User: An arginine on one of this target's helices faces the antibody's light chain, with an aspartate and a phenylalanine against it. The target is a bacterial transcriptional regulator: MFTIDDLYFSNVPRKLACARSIYEKAGATLLDMPGMREKLSHITLLASRLQEQMAAMGMFSLCTACGEKNGGGCCSAFMANETDAVQLLLNLLLGIEIKPQRDDLLECCYLGSHGCIFRVKPIFCLNYNCHHILKNAEKKIIRDLELCASAVLQEQTIVENLLLEQVVAR

The starting antibody Fv, numbered sequentially along each chain, is: VH: EVQLQQSGTVLARPGASVKMSCKASGYNFTKLAIHWVKQRPGQGLEWIGTIDPKKGVTSYNQKFKGKAKLTAVTSASTAYMEVSSLTNEDSAVYYCTRRKEEDGKLKVYWGQGTSVTVSS VL: DVLMTQTPLSLPVSLGDQASISCRSSQSLIDFVDENQLEWYLQKPGQSPKLLIYKASNRASGVPDRFSGSGSGTDFTLKISRVEAEDLGVYYCFQTRTVYTFGGGTKLEIK

The predicted pose of the binder on its target:
Amino acid sequence: MFTIDDLYFSNVPRKLACARSIYEKAGATLLDMPGMREKLSHITLLASRLQEQMAAMGMFSLCTACGEKNGGGCCSAFMANETDAVQLLLNLLLGIEIKPQRDDLLECCYLGSHGCIFRVKPIFCLNYNCHHILKNAEKKIIRDLELCASAVLQEQTIVENLLLEQVVAR
Amino acid sequence: EVQLQQSGTVLARPGASVKMSCKASGYNFTKLAIHWVKQRPGQGLEWIGTIDPKKGVTSYNQKFKGKAKLTAVTSASTAYMEVSSLTNEDSAVYYCTRRKEEDGKLKVYWGQGTSVTVSS
Amino acid sequence: DVLMTQTPLSLPVSLGDQASISCRSSQSLIDFVDENQLEWYLQKPGQSPKLLIYKASNRASGVPDRFSGSGSGTDFTLKISRVEAEDLGVYYCFQTRTVYTFGGGTKLEIK
């Protein structure tokens, strides 16, 4: 059992340790919850649709270039701190190995050399439109991206609530 | 400077409800939980519950489920606690508090307390 | 719920004495990173509680070194090496491992 402070208001190392502890102790049980595997399959499909839209917009090249910048691009240490332990747990349940990619304190520690390591982006990041996209993409393309992100966000919120029922100390 | 400013003294009748406030300043209200604590006159401290002010996620001491209700209004940087079906046992000072680890050290800030007296 | 038991309920002392207060929990307070989620607070009359010790043994900012915390798991001790008049009041242990719980309090008072 874990506290609201552990899940949402601790530092990055503690949040990651919290998520790993839940995964190690209860991962199989969480996967076997009624409806959980179906929800995880659905969010994977939605994340793939989002990735297809991002690929069509050339976003992976932009994210790679940002990840190679000294000091990073739009992903910052602030963005890593906004990631909660429940979102980390979601990605662990999806089979993602989560290891910090850098320790420079300037950019997001989950931003790798080829972009973000997460299969499903944290909620804060799903609500963020990159400046490069806003400046250069057509309005229809931005709207389509936002629809894909919104679908992931909605399903991610449902999964978060199911996980909280099992992991929050009363 | 971090401050938690609590609402003033309440005199209430048995069976009524009271809603008290805790206004935060000097930090980003959405970034830290707010905890509530009860202390009856001459008695010890009891933790009531915790709220995530952004998501509204709550955790209660089992003793206070159904008795206390925690809410928050982020635009006002204010947390609220409503205590219902008041009895003499609800006469107490109620504190809000916020906790944060800064540079490896825990810092805890307390409001000044709200005194509630339920008339017999 | 985690039950926190403090002893003694009242601790009469003379100024300059050493004082020792015990806190026991009904379950281990060691968390997922092997840290004890146990705190000590002092409350003086008419004041909000003040943090003294966190993680069982770490002194909070501004707390004199005559205060020390020790113990692990379920058994914890607060010691005051030389009691001063400003140390009088009620001491509480507090667990933050799960569904936060205070101990019943120990009143430190002059003989």

How do they meet?

Model: That arginine, target Arg14, forms a salt bridge with light Asp31 and packs against light Phe32. The heavy chain covers target Ile4, Tyr8 and Phe9. Every structure and binding outcome here is computed rather than measured.

User: Should I prioritize light D31Y?

Model: No, predicted binding falls sharply. Tyrosine cannot replace the negative charge that Asp31, in CDR-L1, offers target Arg14. That may be the cause, but the candidate has no reliable pose to inspect.

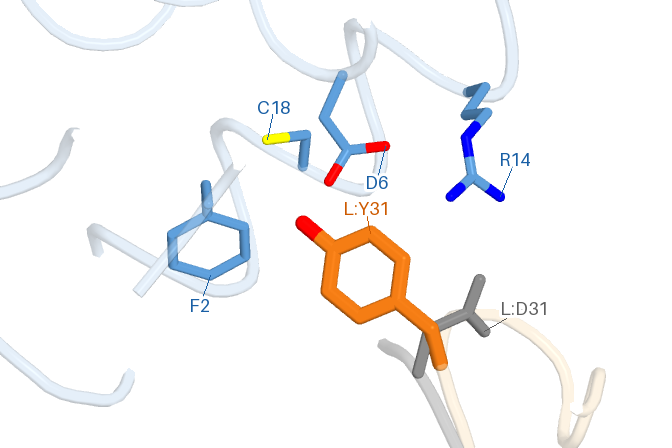
Light D31Y, laid onto the earlier pose near target Arg14, with the old side chain gray, the new one orange and target residues blue. These views use one predicted model apiece and draw its polar contacts as dashes; the description keeps to bonds found in a majority of the models.

User: What do heavy K31D, L32R and D52F together do to predicted affinity?

Model: They reduce it greatly, leaving no dependable pose. Heavy Lys31 pairs with target Glu82, which an aspartate would probably repel. Heavy Leu32 grazes target Phe9 and Asp52 packs against it, so those substitutions could also contribute.

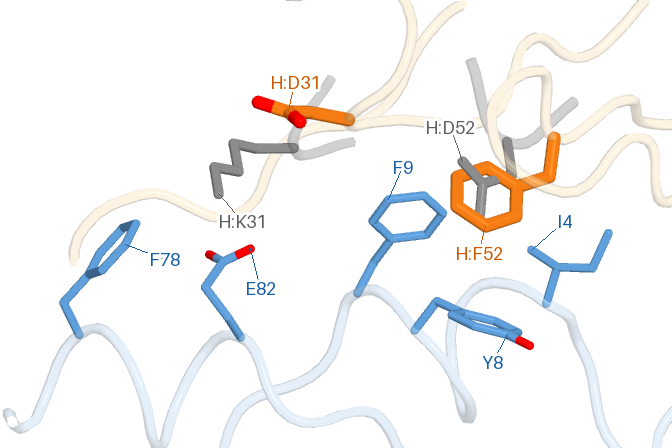
Heavy D52F and K31D, with target Tyr8, Phe9 and Glu82.

User: Is the variant with heavy A33P, D52S and P53I a stronger binder?

Model: No, it is predicted to be far weaker, and its placement is uncertain. All three original residues lie by target Phe9. Adding one proline and removing another may reshape the loops around that ring.

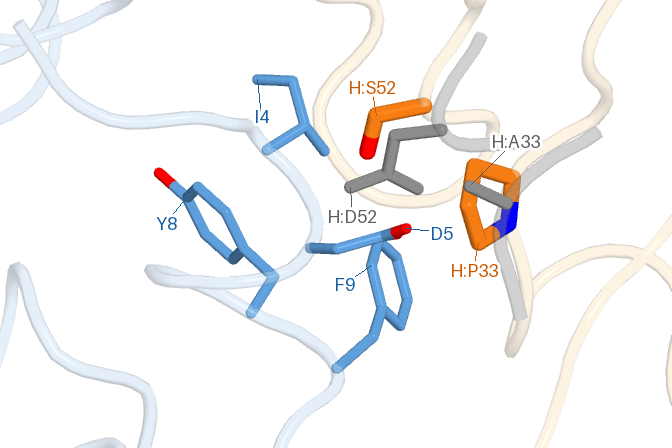
Heavy A33P and D52S, with target Ile4, Tyr8 and Phe9.

User: Is heavy T58W with light D31Y worth prioritizing?

Model: No, modelled binding drops steeply, without a credible pose. Heavy Thr58 only brushes target Ile4 and Arg170. Since D31Y does similar damage alone, this says little about the tryptophan.

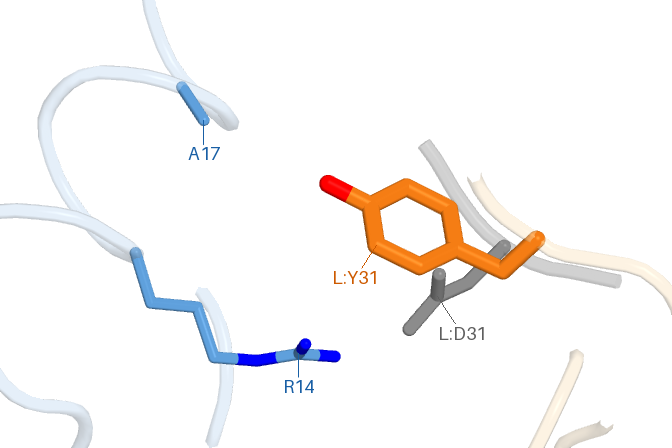
Light D31Y, laid onto the earlier pose, with target Arg14 and Ala17.

User: How does light Q37K affect affinity?

Model: It raises predicted affinity, and this becomes the working design. The local chemistry doesn't explain why: a glutamine skimming target Arg14 becomes a like charge beside it. Elsewhere, heavy Tyr60 gains a backbone hydrogen bond with target Ala169 and light Phe32 reaches target Ser21, while light Val99 leaves Ala169. A small shift in fit may be responsible.

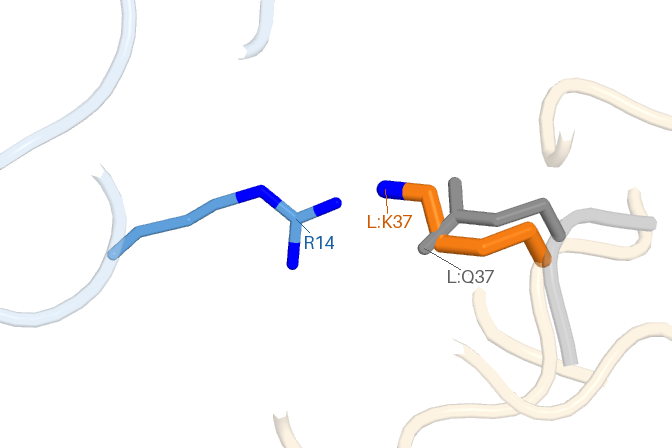
Light Q37K beside target Arg14.

User: Does combining heavy L32A and D52F with light K37D give a stronger binder?

Model: No, a much weaker one is expected. Aspartate might seem a better neighbor for target Arg14 than lysine, but both heavy substitutions also change the surroundings of target Phe9. With no trustworthy pose, their effects cannot be separated.

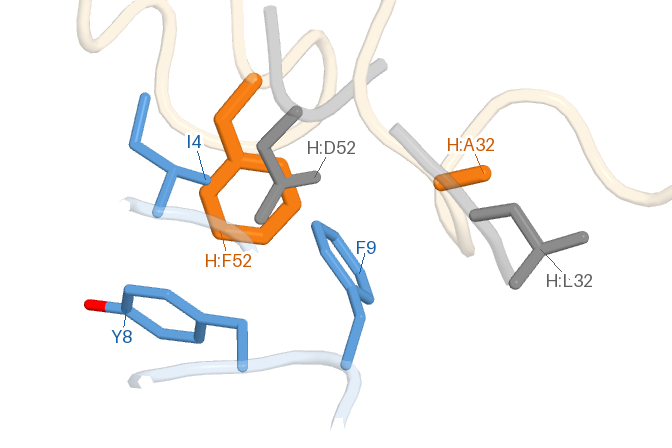
Heavy D52F and L32A, with target Ile4, Tyr8 and Phe9.

User: Should light V33N be a priority?

Model: No, computed binding falls a long way and the pose becomes unreliable. Val33 makes only glancing contact with target Arg14 and Ala17, which hardly explains the loss. Perhaps a polar replacement unsettles the loop carrying light Asp31 and Phe32.

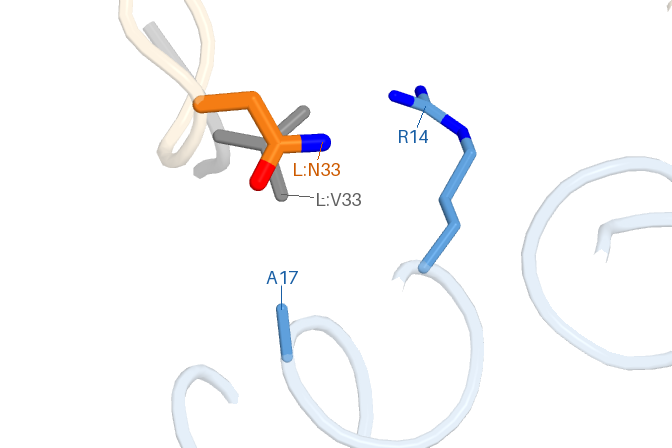
Light V33N, laid onto the earlier pose, with target Arg14 and Ala17.

User: What happens to affinity with heavy D103N and light Y100E?

Model: It rises in the prediction, and both enter the working design. Light Glu100, in CDR-L3, still packs against target Thr3, but trades tyrosine's hydrogen bond to target Asp5 for a nearby like charge. Heavy Arg99 gains a salt bridge to Asp5, possibly compensating, and light Val33 settles against target Arg14. Heavy position 103 has no stable target contact before or after, and neither substitution can be credited alone.

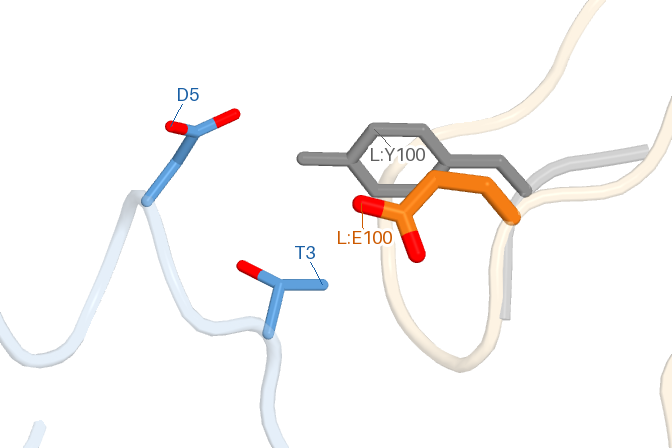
Light Y100E, with target Thr3 and Asp5.

User: Is the candidate with heavy D52Y, light T98I and light E100G stronger?

Model: No, it is modelled as far weaker, with no convincing pose. Heavy position 52 gains bulk beside target Phe9, light Thr98 loses the hydroxyl that probably bonds to the target's Met1 backbone, and glycine leaves no side chain for target Thr3. Any of these could matter.

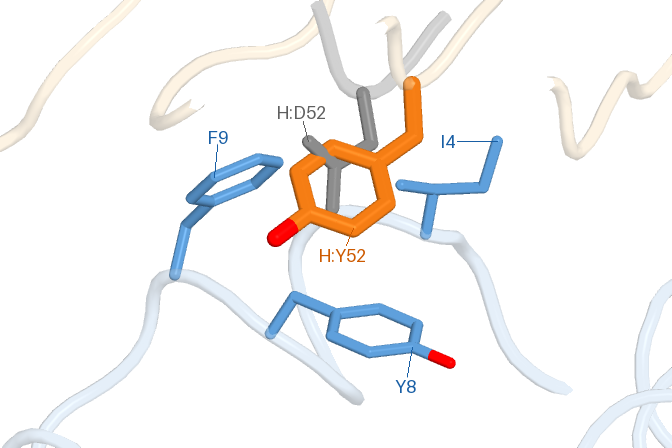
Heavy D52Y, with target Ile4, Tyr8 and Phe9.

User: Would you prioritize heavy L32A and D52H with light E100Y?

Model: Yes, predicted binding rises, making this the working design. Heavy His52, in CDR-H2, packs against target Tyr8 as well as Phe9, and heavy Pro53 closes on Phe9, which Ala32 still just grazes. Light Tyr100 restores the hydrogen bond to target Asp5, while the heavy Arg99 salt bridge and light Val33 packing disappear. Histidine's compact, polar ring may suit this aromatic patch better than phenylalanine or tyrosine, though none is tested alone.

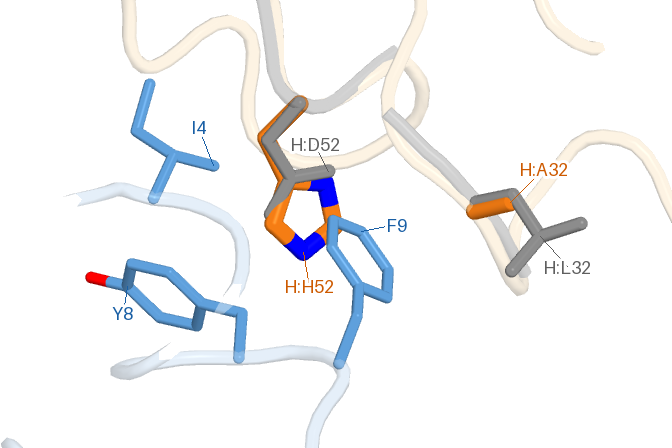
Heavy D52H and L32A, with target Ile4, Tyr8 and Phe9.

User: What does heavy P53I do to affinity?

Model: It lowers predicted affinity, so proline stays. Pro53 rests against target Phe9, whereas isoleucine finds no lasting contact. Heavy His52 picks up target Ile4 and heavy Arg99 pairs with target Asp5 again, apparently without making up the loss. Proline's rigid shape probably matters more here than hydrophobicity alone.

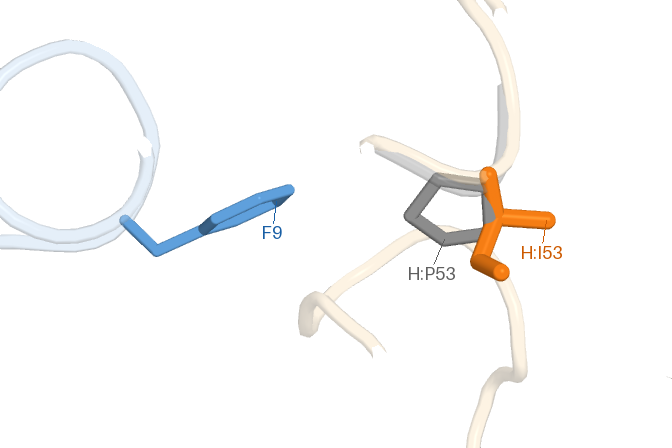
Heavy P53I beside target Phe9.

User: Is the light D31S variant a stronger binder?

Model: No, it is predicted to be weaker. Serine loses the salt bridge to target Arg14 and makes no consistent contact. Heavy Glu101 pairs with Arg14 instead and light Val33 packs against it, while light Lys55 replaces Lys37 as the nearby like charge. Heavy Pro53 also leaves target Phe9. With both small serine and large tyrosine faring worse, aspartate's charge seems to be what counts.

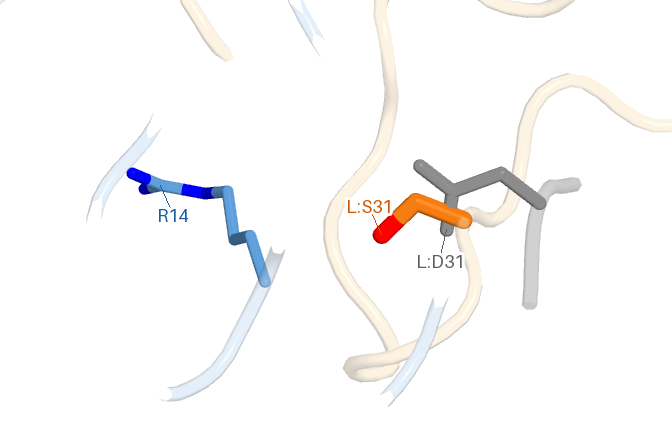
Light D31S beside target Arg14.

User: Should I prioritize heavy K31H and K55N with light K37Q?

Model: No, expected binding falls sharply. Heavy Lys31 and Lys55 form salt bridges with target Glu82 and Glu160, and Lys55 also packs against target Tyr8. Their shorter, largely neutral replacements only brush those residues, a plausible cause. Light Gln37 removes the like charge by target Arg14, but the heavy Tyr60 bond to target Ala169 and the light Phe32 contact with target Ser21 are lost too.

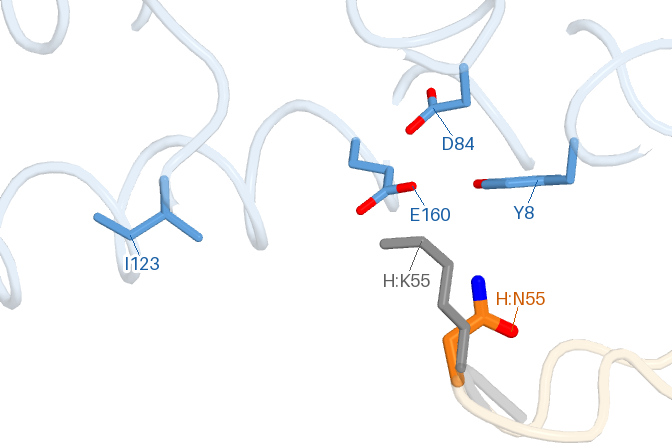
Heavy K55N, with target Tyr8 and Glu160.

User: How does affinity respond to heavy T30I and S59W with light T98I?

Model: It drops greatly in the model. Heavy Trp59 keeps serine's hydrogen bond to the target's Ala169 backbone, but packs against Val168 and Ala169 instead of Ile4. Light Ile98 loses the bond to target Met1, and heavy position 30 still only skims target Phe9. Heavy Pro53, heavy Tyr60 and light Phe32 also lose contacts, suggesting a wider disturbance that cannot be pinned on one substitution.

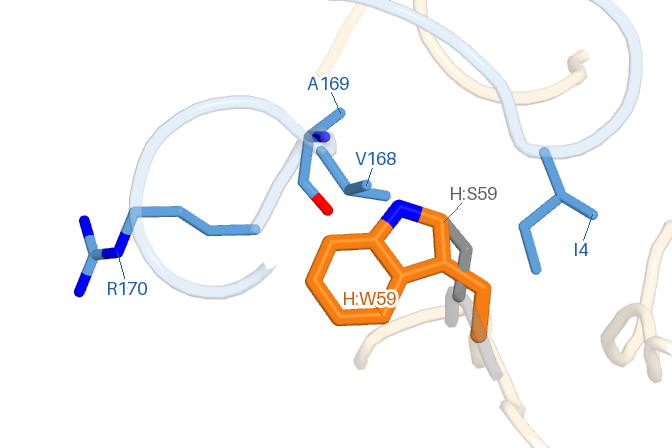
Heavy S59W, with target Ile4, Val168 and Ala169.

User: Does the variant with heavy A32H, heavy E102D and light K37Q bind more strongly?

Model: No, it is predicted to bind about as well, and the working design stands. Heavy position 32 still grazes target Phe9, heavy position 102 remains without a firm contact, and heavy Pro53 slips off Phe9. Light Gln37 replaces the like charge at target Arg14 with a faint contact. Lys37 may therefore be dispensable here, unless the changes offset each other.

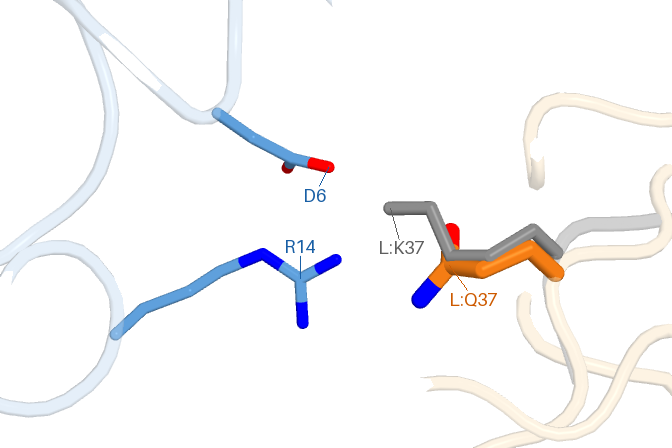
Light K37Q, with target Asp6 and Arg14.

User: Which design comes out best overall?

Model: The one carrying heavy L32A, D52H and D103N with light Q37K. It has a confidently modelled interface and far better predicted binding than the start: VH: EVQLQQSGTVLARPGASVKMSCKASGYNFTKAAIHWVKQRPGQGLEWIGTIHPKKGVTSYNQKFKGKAKLTAVTSASTAYMEVSSLTNEDSAVYYCTRRKEENGKLKVYWGQGTSVTVSS VL: DVLMTQTPLSLPVSLGDQASISCRSSQSLIDFVDENKLEWYLQKPGQSPKLLIYKASNRASGVPDRFSGSGSGTDFTLKISRVEAEDLGVYYCFQTRTVYTFGGGTKLEIK

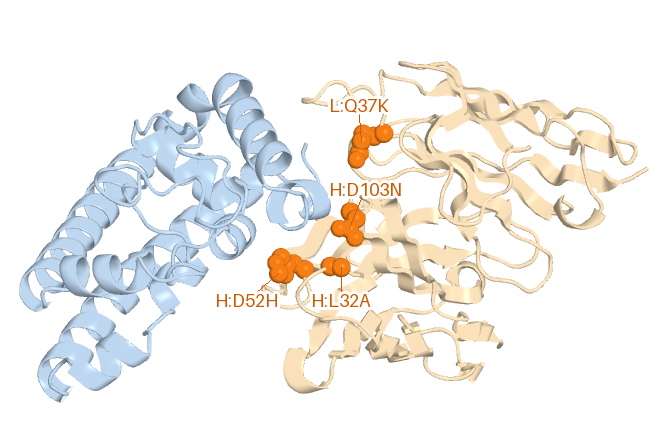
The final complex, with the target pale blue, the binder pale orange and side chains differing from the start as orange spheres.

User: What does this target want from a binder?

Model: The predictions favor acidic partners for target Arg14, at light Asp31 and Glu35, with aromatic light Phe32 lying along that helix and Val33 kept beside it. Around target Ile4, Tyr8 and Phe9, they favor compact heavy residues: Ala33, Thr50, His52, Pro53 and Val57. Heavy Lys31 and Lys55 supply positive charges for target Glu82 and Glu160.

Hydrogen bonds complete the modelled interface: heavy His35 and light Tyr100 to target Asp5, light Thr98 to the Met1 backbone, and heavy Ser59, Tyr60 and Lys65 to the backbone of target Ala169 and Arg170. Light position 100 also accepts glutamate in one improved candidate.

The clearest substitutions to avoid are those replacing light Asp31 with a neutral residue, light Val33 with asparagine, or heavy Pro53 with isoleucine. The predictions also discourage removing the two heavy lysines that form salt bridges, or putting large aromatics at heavy positions 52 and 59, though that evidence comes only from combined substitutions.